# Designing a minibinder for a Thermoactinomycetaceae DUF protein

How can one small protein satisfy a surface that mixes oily side chains, clusters of charge and exposed backbone? That is the problem posed by our target, a domain of unknown function (DUF) from Thermoactinomycetaceae, annotated from an E. rectale gene description.

Target sequence: MNIRFQTPYQYVFIHQGIKHLLLLWKKERKREIYIIEEEKEEVMVLRYPGETYSDLILQELEPLFFQRLEMDGRTFLAVLGATFTHQQRTMAMYYDPDHPDKSLFFFEYSGEEIFEISENEYPEVVQTFMREFPEYFTETPG

Starting binder, 73 residues: EPDLSGLSKEEAQEYLDERLNPRFYRRKRERFDALADILRRARGAGRIIVDFEWADDDDDDDDDVLIVYVRIQ

Here is the predicted structure of the unmutated complex.
Amino acid sequence: MNIRFQTPYQYVFIHQGIKHLLLLWKKERKREIYIIEEEKEEVMVLRYPGETYSDLILQELEPLFFQRLEMDGRTFLAVLGATFTHQQRTMAMYYDPDHPDKSLFFFEYSGEEIFEISENEYPEVVQTFMREFPEYFTETPG
Amino acid sequence: EPDLSGLSKEEAQEYLDERLNPRFYRRKRERFDALADILRRARGAGRIIVDFEWADDDDDDDDDVLIVYVRIQ
Repeated sequence: MNIRFQTPYQYVFIHQGIKHLLLLWKKERKREIYIIEEEKEEVMVLRYPGETYSDLILQELEPLFFQRLEMDGRTFLAVLGATFTHQQRTMAMYYDPDHPDKSLFFFEYSGEEIFEISENEYPEVVQTFMREFPEYFTETPG
Repeated sequence: EPDLSGLSKEEAQEYLDERLNPRFYRRKRERFDALADILRRARGAGRIIVDFEWADDDDDDDDDVLIVYVRIQ
């Protein structure tokens, strides 16, 4: 038998154009933010941004970081993957961490809440996301 | 780039879903236990450089083996 500390949950999200790594240490009730400064095929460079920055990011985003969503009659816990701008409004992308390659889900972010995007606007929001975040898709140019 | 403005919500969603890159989420694999421990101990360090190596041993459907090398500056 070995004795090991609990591993954190690890989430990457993009906010204001900056990639962040969120670590959740549940037993220690601790949340830590690192900035991903570089990410290449085999190298990742992380920086601790300091307590003031970390507290501000967590204060803004923690209430919205997890969302209970429903798809195909099944509920799951979705995680914030990115915020981005579409026509001067902030949008949020969520994903299922257990099936991240199945689908992405989009909402409008306003006033520390999320809202459904109208059916008429939704395709344009998807197009904006695919243009700004090509790394999520297999057809990214080399 | 594609023009999705003529699609319905469902069509745009399906277009996106069919093109998702599963490799984007490789950093969320549970094999980062050593990285998490190093990040906990390195809190307050300037920069943490992480190198990944994907071992090509795929007889198992658990995909590639990820090897992580960490340097602290």

The binder meets the target with two helices, a strand and adjoining loops. Every structure and binding effect here is computed, and none is measured in a laboratory. Each step mutates the parent, meaning the best design so far, and is compared with it.

## Step 1: Glu1→Lys + Asp37→His + Arg43→Glu

Q: Binder Glu1 and Arg43 form salt bridges with target Arg131 and Glu32, while binder Asp37 grazes target Phe5. What happens when these charges change?

A: The variant ranks lower, and the parent stays. No reliable pose emerges, but turning both bridges into like-charge pairs is a plausible cause.

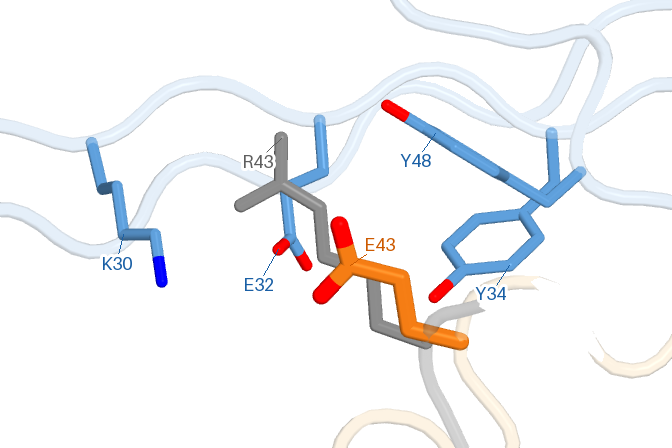
Arg43→Glu overlaid on the parent's pose near target Lys30, Glu32, Tyr34 and Tyr48, with the old side chain gray, the new orange and target residues blue. The close-ups each come from a single predicted structure, whose polar contacts are dashed; the text counts only contacts that most of the models share.

## Step 2: Tyr15→Ser + Asp51→Asn

Q: Binder Tyr15 rests against target Met130, and binder Asp51 brushes target Glu42 and Val43. Do the ring and the charge matter?

A: The ranking is about the same, so we keep the parent. Ser15 loses the contact and Asn51 remains peripheral. Binder Pro2 now reaches target Met130, perhaps compensating.

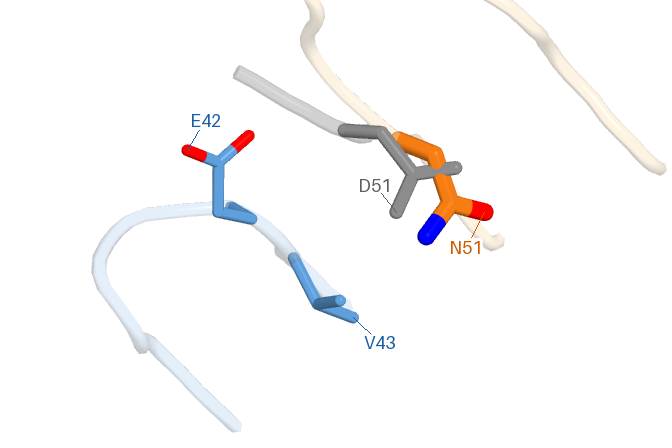
Asp51→Asn beside target Glu42 and Val43.

## Step 3: Asp37→Arg + Arg40→Gln + Arg47→Tyr

Q: Binder Asp37 is marginal, but Arg40 touches target Phe5 and Trp25 and pairs with Glu28. Binder Arg47 pairs with target Glu37. What follows from moving positive charge around?

A: We expect a weaker binder and discard it. Its placement is uncertain, though neither glutamine nor tyrosine can preserve a salt bridge.

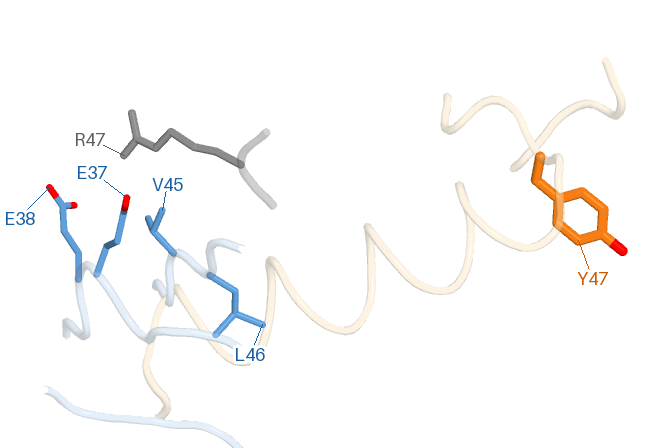
Arg47→Tyr overlaid on the parent's pose near target Glu37, Glu38, Val45 and Leu46.

## Step 4: Gly44→Phe + Ala45→Gly

Q: In a binder loop, Gly44 has no lasting contact and Ala45 skims target Tyr48. What does a ring do here?

A: Predicted binding is essentially unchanged, and the parent remains. Both new residues only skim target Tyr48, suggesting that the ring finds no pocket.

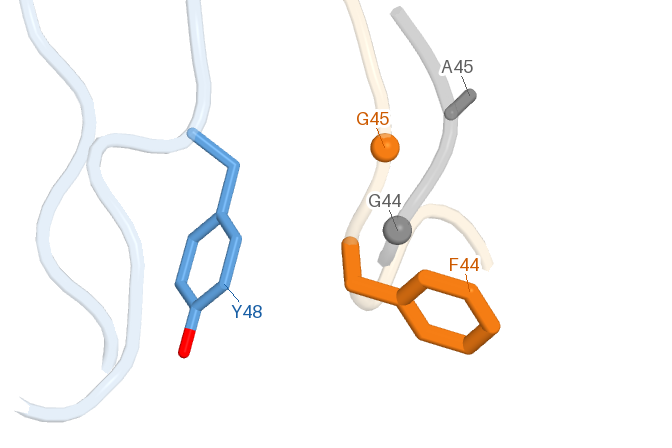
Gly44→Phe + Ala45→Gly near target Tyr48.

## Step 5: Lys9→Arg + Arg31→Met + Gly46→Glu

Q: Binder Lys9 lies against target Glu119 and Tyr122, Arg31 has no steady partner, and Gly46 lightly touches target residues 46–48. How does this trio fare?

A: It ranks higher and becomes the parent. Arg9 keeps the same partners, Met31 brushes target Met44, and Glu46 makes a backbone hydrogen bond with target Tyr48. Longer strand pairing may help, though no mutation is tested alone.

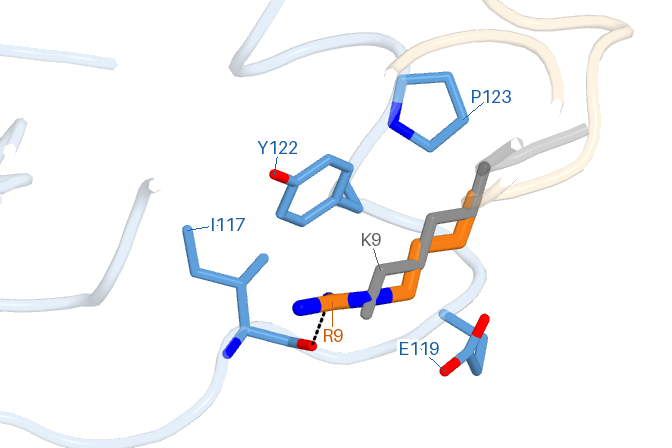
Lys9→Arg among target Ile117, Glu119, Tyr122 and Pro123.

## Step 6: Val50→Pro + Asp51→Lys

Q: Binder Val50 pairs its backbone with target Met44, and binder Asp51 sits at the fringe of target Glu42 and Val43. How does the strand respond?

A: This variant ranks far lower and is dropped. No dependable pose is found. Proline lacks an amide hydrogen and distorts strands, making it the likelier cause.

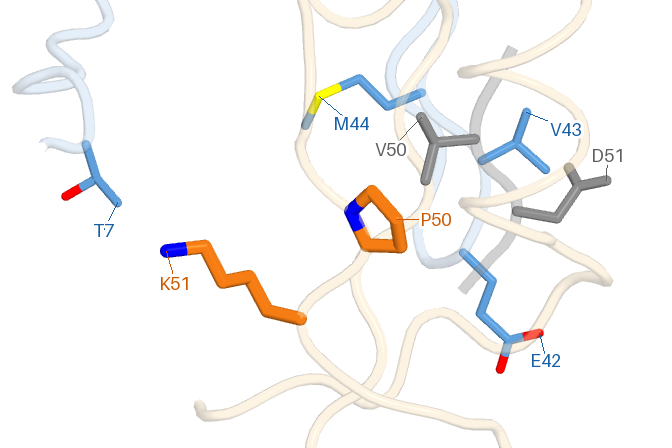
Val50→Pro + Asp51→Lys overlaid on the parent's pose near target Thr7, Glu42, Val43 and Met44.

## Step 7: Leu35→Met + Ile48→Val + Phe52→Val

Q: Binder Leu35 grazes target Gln10 and Met44. On the binder strand, Ile48 contacts target Tyr34, and Phe52 contacts target Glu42 and Met44. Are hydrophobic residues interchangeable here?

A: The variant is expected to bind more weakly, so the parent stands. Backbone pairing survives, but Met35 loses touch, Val48 misses target Tyr34 and Val52 misses target Met44. Poorer packing probably explains it.

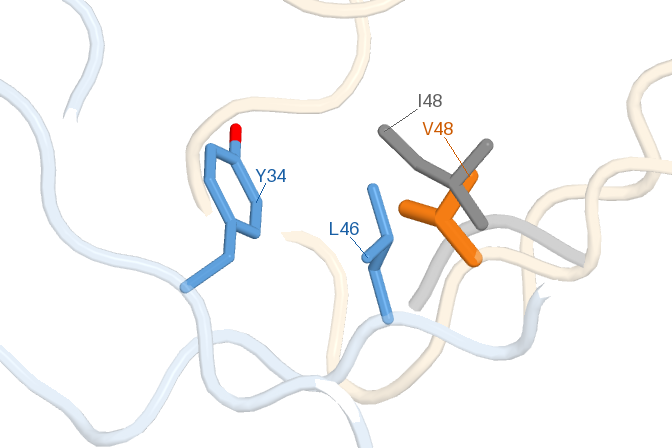
Ile48→Val beside target Tyr34 and Leu46.

## Step 8: Leu35→Ala + Glu46→Asp + Glu53→Asp

Q: Binder Leu35 has only those light contacts, Glu46 bonds to the backbone of target Tyr48, and Glu53 has no regular partner. What does shortening them do?

A: It ranks lower and is set aside. Asp46 keeps the backbone bond, but Ala35 loses contact and Asp53 sits near target Glu42. Lost packing and repulsion could both contribute.

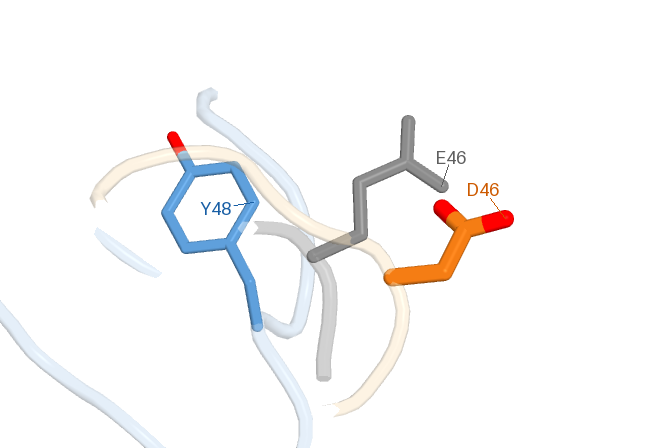
Glu46→Asp beside target Tyr48.

## Step 9: Ala12→Trp + Arg43→Lys + Ile49→Trp

Q: Binder Ala12 meets target Pro123, and Ile49 meets target Val45. Binder Arg43 now touches target Trp25 and bridges to Glu28 and Glu32. What do two tryptophans and a lysine bring?

A: A much weaker binder is predicted, and we keep the parent. Without a trustworthy pose, crowding by the large rings is only a guess.

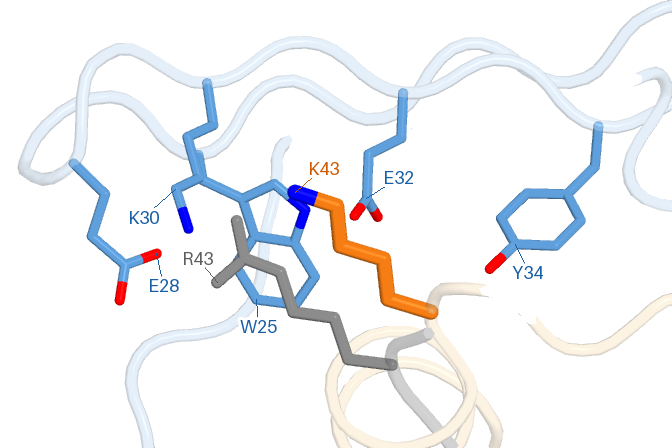
Arg43→Lys near target Trp25, Glu28, Lys30, Glu32 and Tyr34.

## Step 10: Leu16→Met + Lys28→Arg

Q: Binder Leu16 nestles among target Leu104, Phe106, Val126, Met130 and Phe137, while binder Lys28 pairs with target Glu39. Do conservative swaps register?

A: The result is expected to be a stronger binder and is the new parent. Met16 keeps the same neighbours. Arg28 keeps the bridge and adds contact with target Val12, despite approaching the positive Lys19. Either may improve the fit.

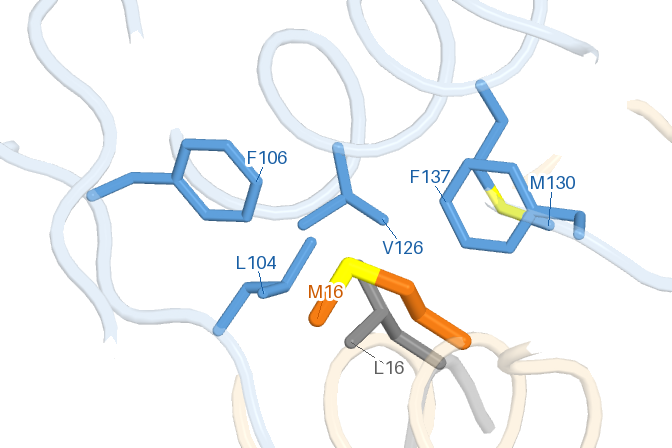
Leu16→Met among target Leu104, Phe106, Val126, Met130 and Phe137.

## Step 11: Tyr25→Glu + Asp51→Glu

Q: Binder Tyr25 touches target Pro100, Asp101 and Tyr136, and hydrogen-bonds to the Pro100 backbone. Binder Asp51 remains peripheral. How does glutamate suit these places?

A: The design ranks lower and is not kept. Glu25 retains only contact with target Pro100, and Glu51 stays marginal. A negative charge near target Asp101 is probably unwelcome.

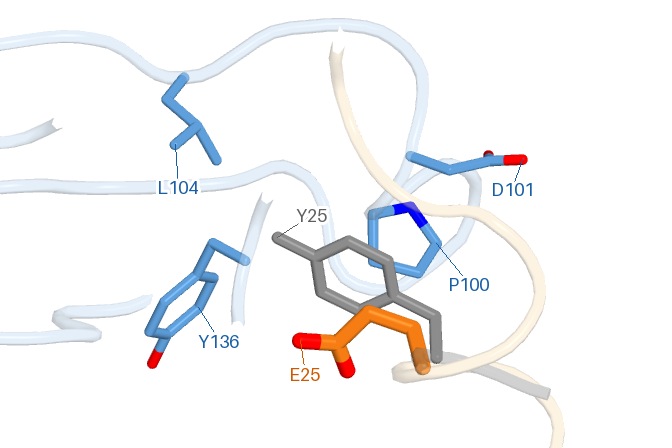
Tyr25→Glu near target Pro100, Asp101, Leu104 and Tyr136.

## Step 12: Arg28→Met + Phe32→Ser + Phe52→Tyr

Q: Binder Arg28 pairs with target Glu39, Phe32 sits among target Gln10, Val12, Leu21 and Met44, and Phe52 lies along target Glu42. What is the combined effect?

A: It ranks far lower, leaving the parent in place. The pose shifts: Met28 meets target Tyr95, Ser32 only brushes target Thr7 and Pro8, and Tyr52 hydrogen-bonds to target Gln10. Losing both a salt bridge and a hydrophobic anchor may unseat the second helix.

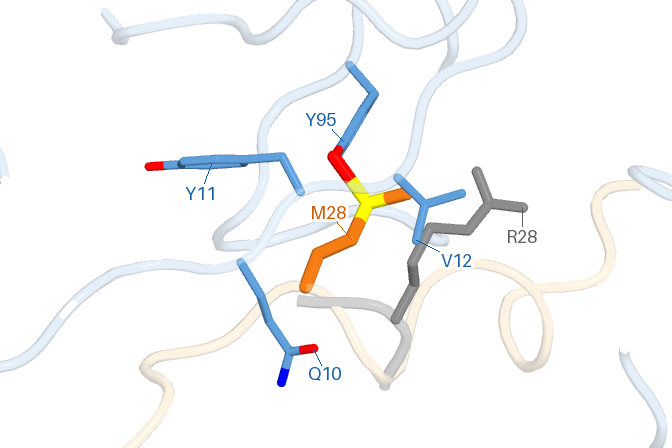
Arg28→Met near target Gln10, Tyr11, Val12 and Tyr95, with the parent overlaid on the new pose.

## Step 13: Leu4→Phe + Asn21→Glu + Arg43→Gln

Q: Binder Leu4 touches target Pro123, Val126 and Gln127, Asn21 lies along target residues 136–138, and Arg43 bridges to target Glu28 and Glu32. How do these loops respond?

A: We expect weaker binding and retain the parent. Phe4 keeps the packing but loses a backbone hydrogen bond to target Gln127, and Glu21 loses target Thr138. Gln43 trades its salt bridges for a hydrogen bond to target Lys30, probably a poor exchange.

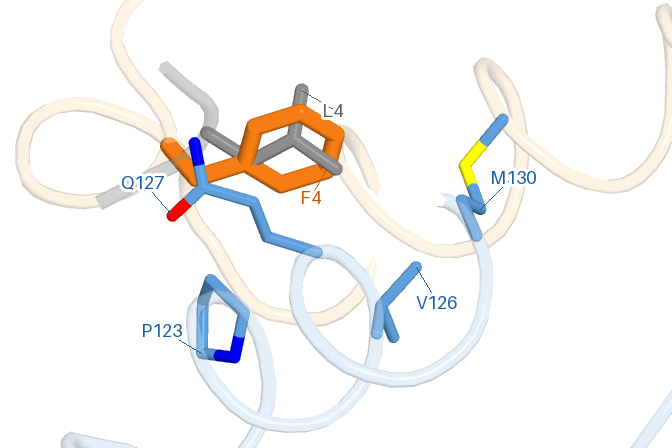
Leu4→Phe beside target Pro123, Val126, Gln127 and Met130.

## Step 14: Leu4→Val + Leu20→Lys + Phe24→Gln

Q: Binder Leu4 rests on the target helix around Val126, Leu20 touches target residues 101–104 and Phe137, and Phe24 covers target Glu135 and Tyr136. What do smaller or more polar residues do?

A: This is expected to be a much weaker binder, and it is dropped. Val4 loses target Pro123, and Gln24 hardly reaches its partners. Lys20 hydrogen-bonds to the backbone of target Pro100 and Lys102, but apparently cannot offset the lost hydrophobic cover.

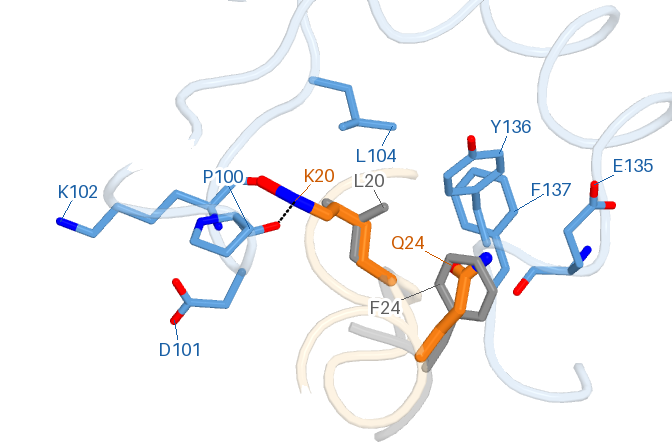
Leu20→Lys + Phe24→Gln near target Pro100, Asp101, Lys102, Leu104, Glu135, Tyr136 and Phe137.

## Step 15: Pro2→Val + Gln13→Phe + Asp61→Pro

Q: Binder Pro2 grazes target Gln127, and Asp61 has no steady contact. Binder Gln13 hydrogen-bonds to target Ser103, Tyr122 and the Leu104 backbone. How does nonpolar chemistry compare?

A: It ranks lower, so the parent holds. Val2 gains contacts, Pro61 still has none, and Phe13 meets target Met71, Ser103 and Phe105. The glutamine's lost hydrogen bonds likely outweigh the new packing.

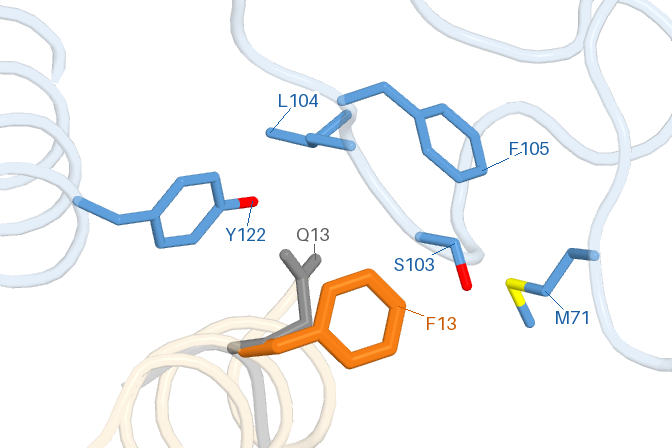
Gln13→Phe among target Met71, Ser103, Leu104, Phe105 and Tyr122.

## Step 16: Tyr25→Ile + Phe32→Leu + Asp51→Arg

Q: Binder Tyr25 lies against target Pro100, Asp101 and Tyr136, Phe32 occupies the patch around target Leu21, and Asp51 borders target Glu42. What follows from two aliphatic swaps and a charge reversal?

A: The variant ranks higher and becomes the parent. Ile25 retains target Pro100 and Asp101, while Leu32 retains target Gln10, Leu21 and Met44. Arg51 forms a salt bridge with target Glu42, and binder Arg28 gains a hydrogen bond to target Tyr136. These polar links may explain the gain.

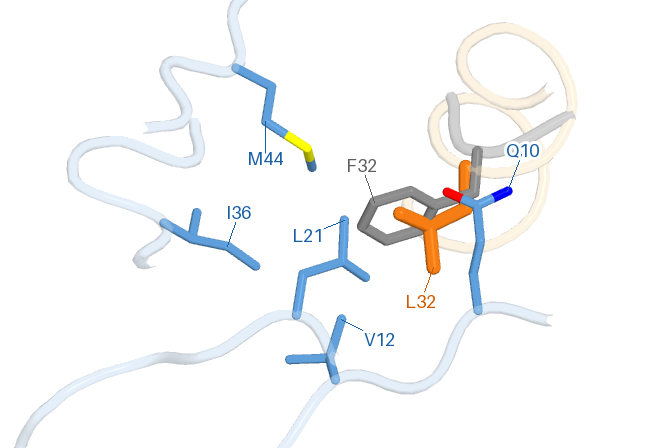
Phe32→Leu among target Gln10, Val12, Leu21, Ile36 and Met44.

## Step 17: Leu35→Phe + Ile48→Leu + Phe52→Leu

Q: Binder Leu35 now contacts target Met44, Ile48 contacts target Tyr34, and Phe52 contacts target Glu42 and Val43. How much does shape matter?

A: Predicted binding is far weaker, and the parent stays. All three positions lose those side-chain contacts, although the backbone pairing persists. Hydrophobicity alone seems insufficient.

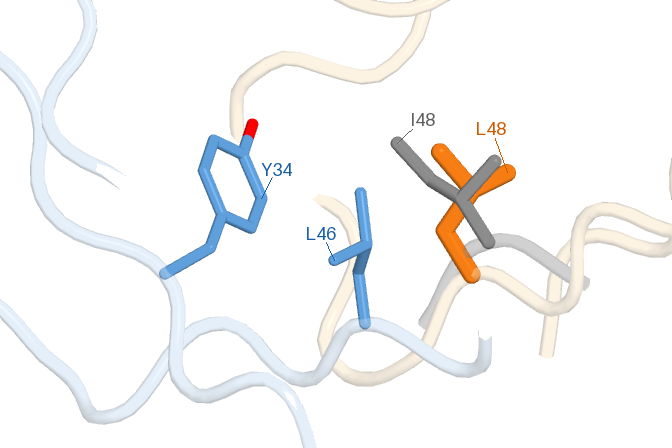
Ile48→Leu beside target Tyr34 and Leu46.

## What the target wants

The best design comes from step 16 and carries Lys9→Arg + Leu16→Met + Tyr25→Ile + Lys28→Arg + Arg31→Met + Phe32→Leu + Gly46→Glu + Asp51→Arg. It ranks far higher than the start, with a confidently predicted interface.

Its sequence: EPDLSGLSREEAQEYMDERLNPRFIRRRREMLDALADILRRARGAERIIVRFEWADDDDDDDDDVLIVYVRIQ

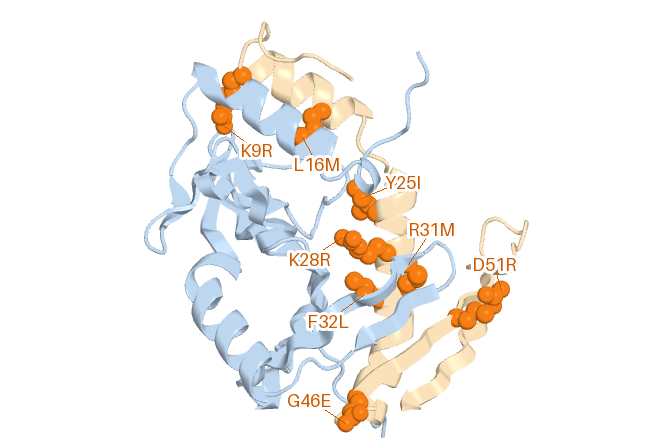
The final complex, with the target pale blue, the binder pale orange and side chains that differ from the start as orange spheres.

Because mutations came in groups, advice on single positions is inference. The predictions favor hydrophobic binder residues at 4, 16, 20 and 24, covering the target surface around Leu104, Val126, Tyr136 and Phe137, with Gln13 supplying hydrogen bonds alongside. Binder positions 25 and 32 suit nonpolar side chains, which need not be aromatic.

They also favor an unbroken binder strand from 46 to 52, paired with target residues 42–48. Binder Ile48, Phe52 and nearby Leu35 seem to need their particular shapes. Arginines at binder 28, 40, 43, 47 and 51 complement the target's glutamates or, for Arg40, lie against target Phe5 and Trp25.

The predictions argue against proline within the strand, tryptophans at binder 12 and 49 together, acids facing target acids, and polar replacements for the hydrophobic anchors.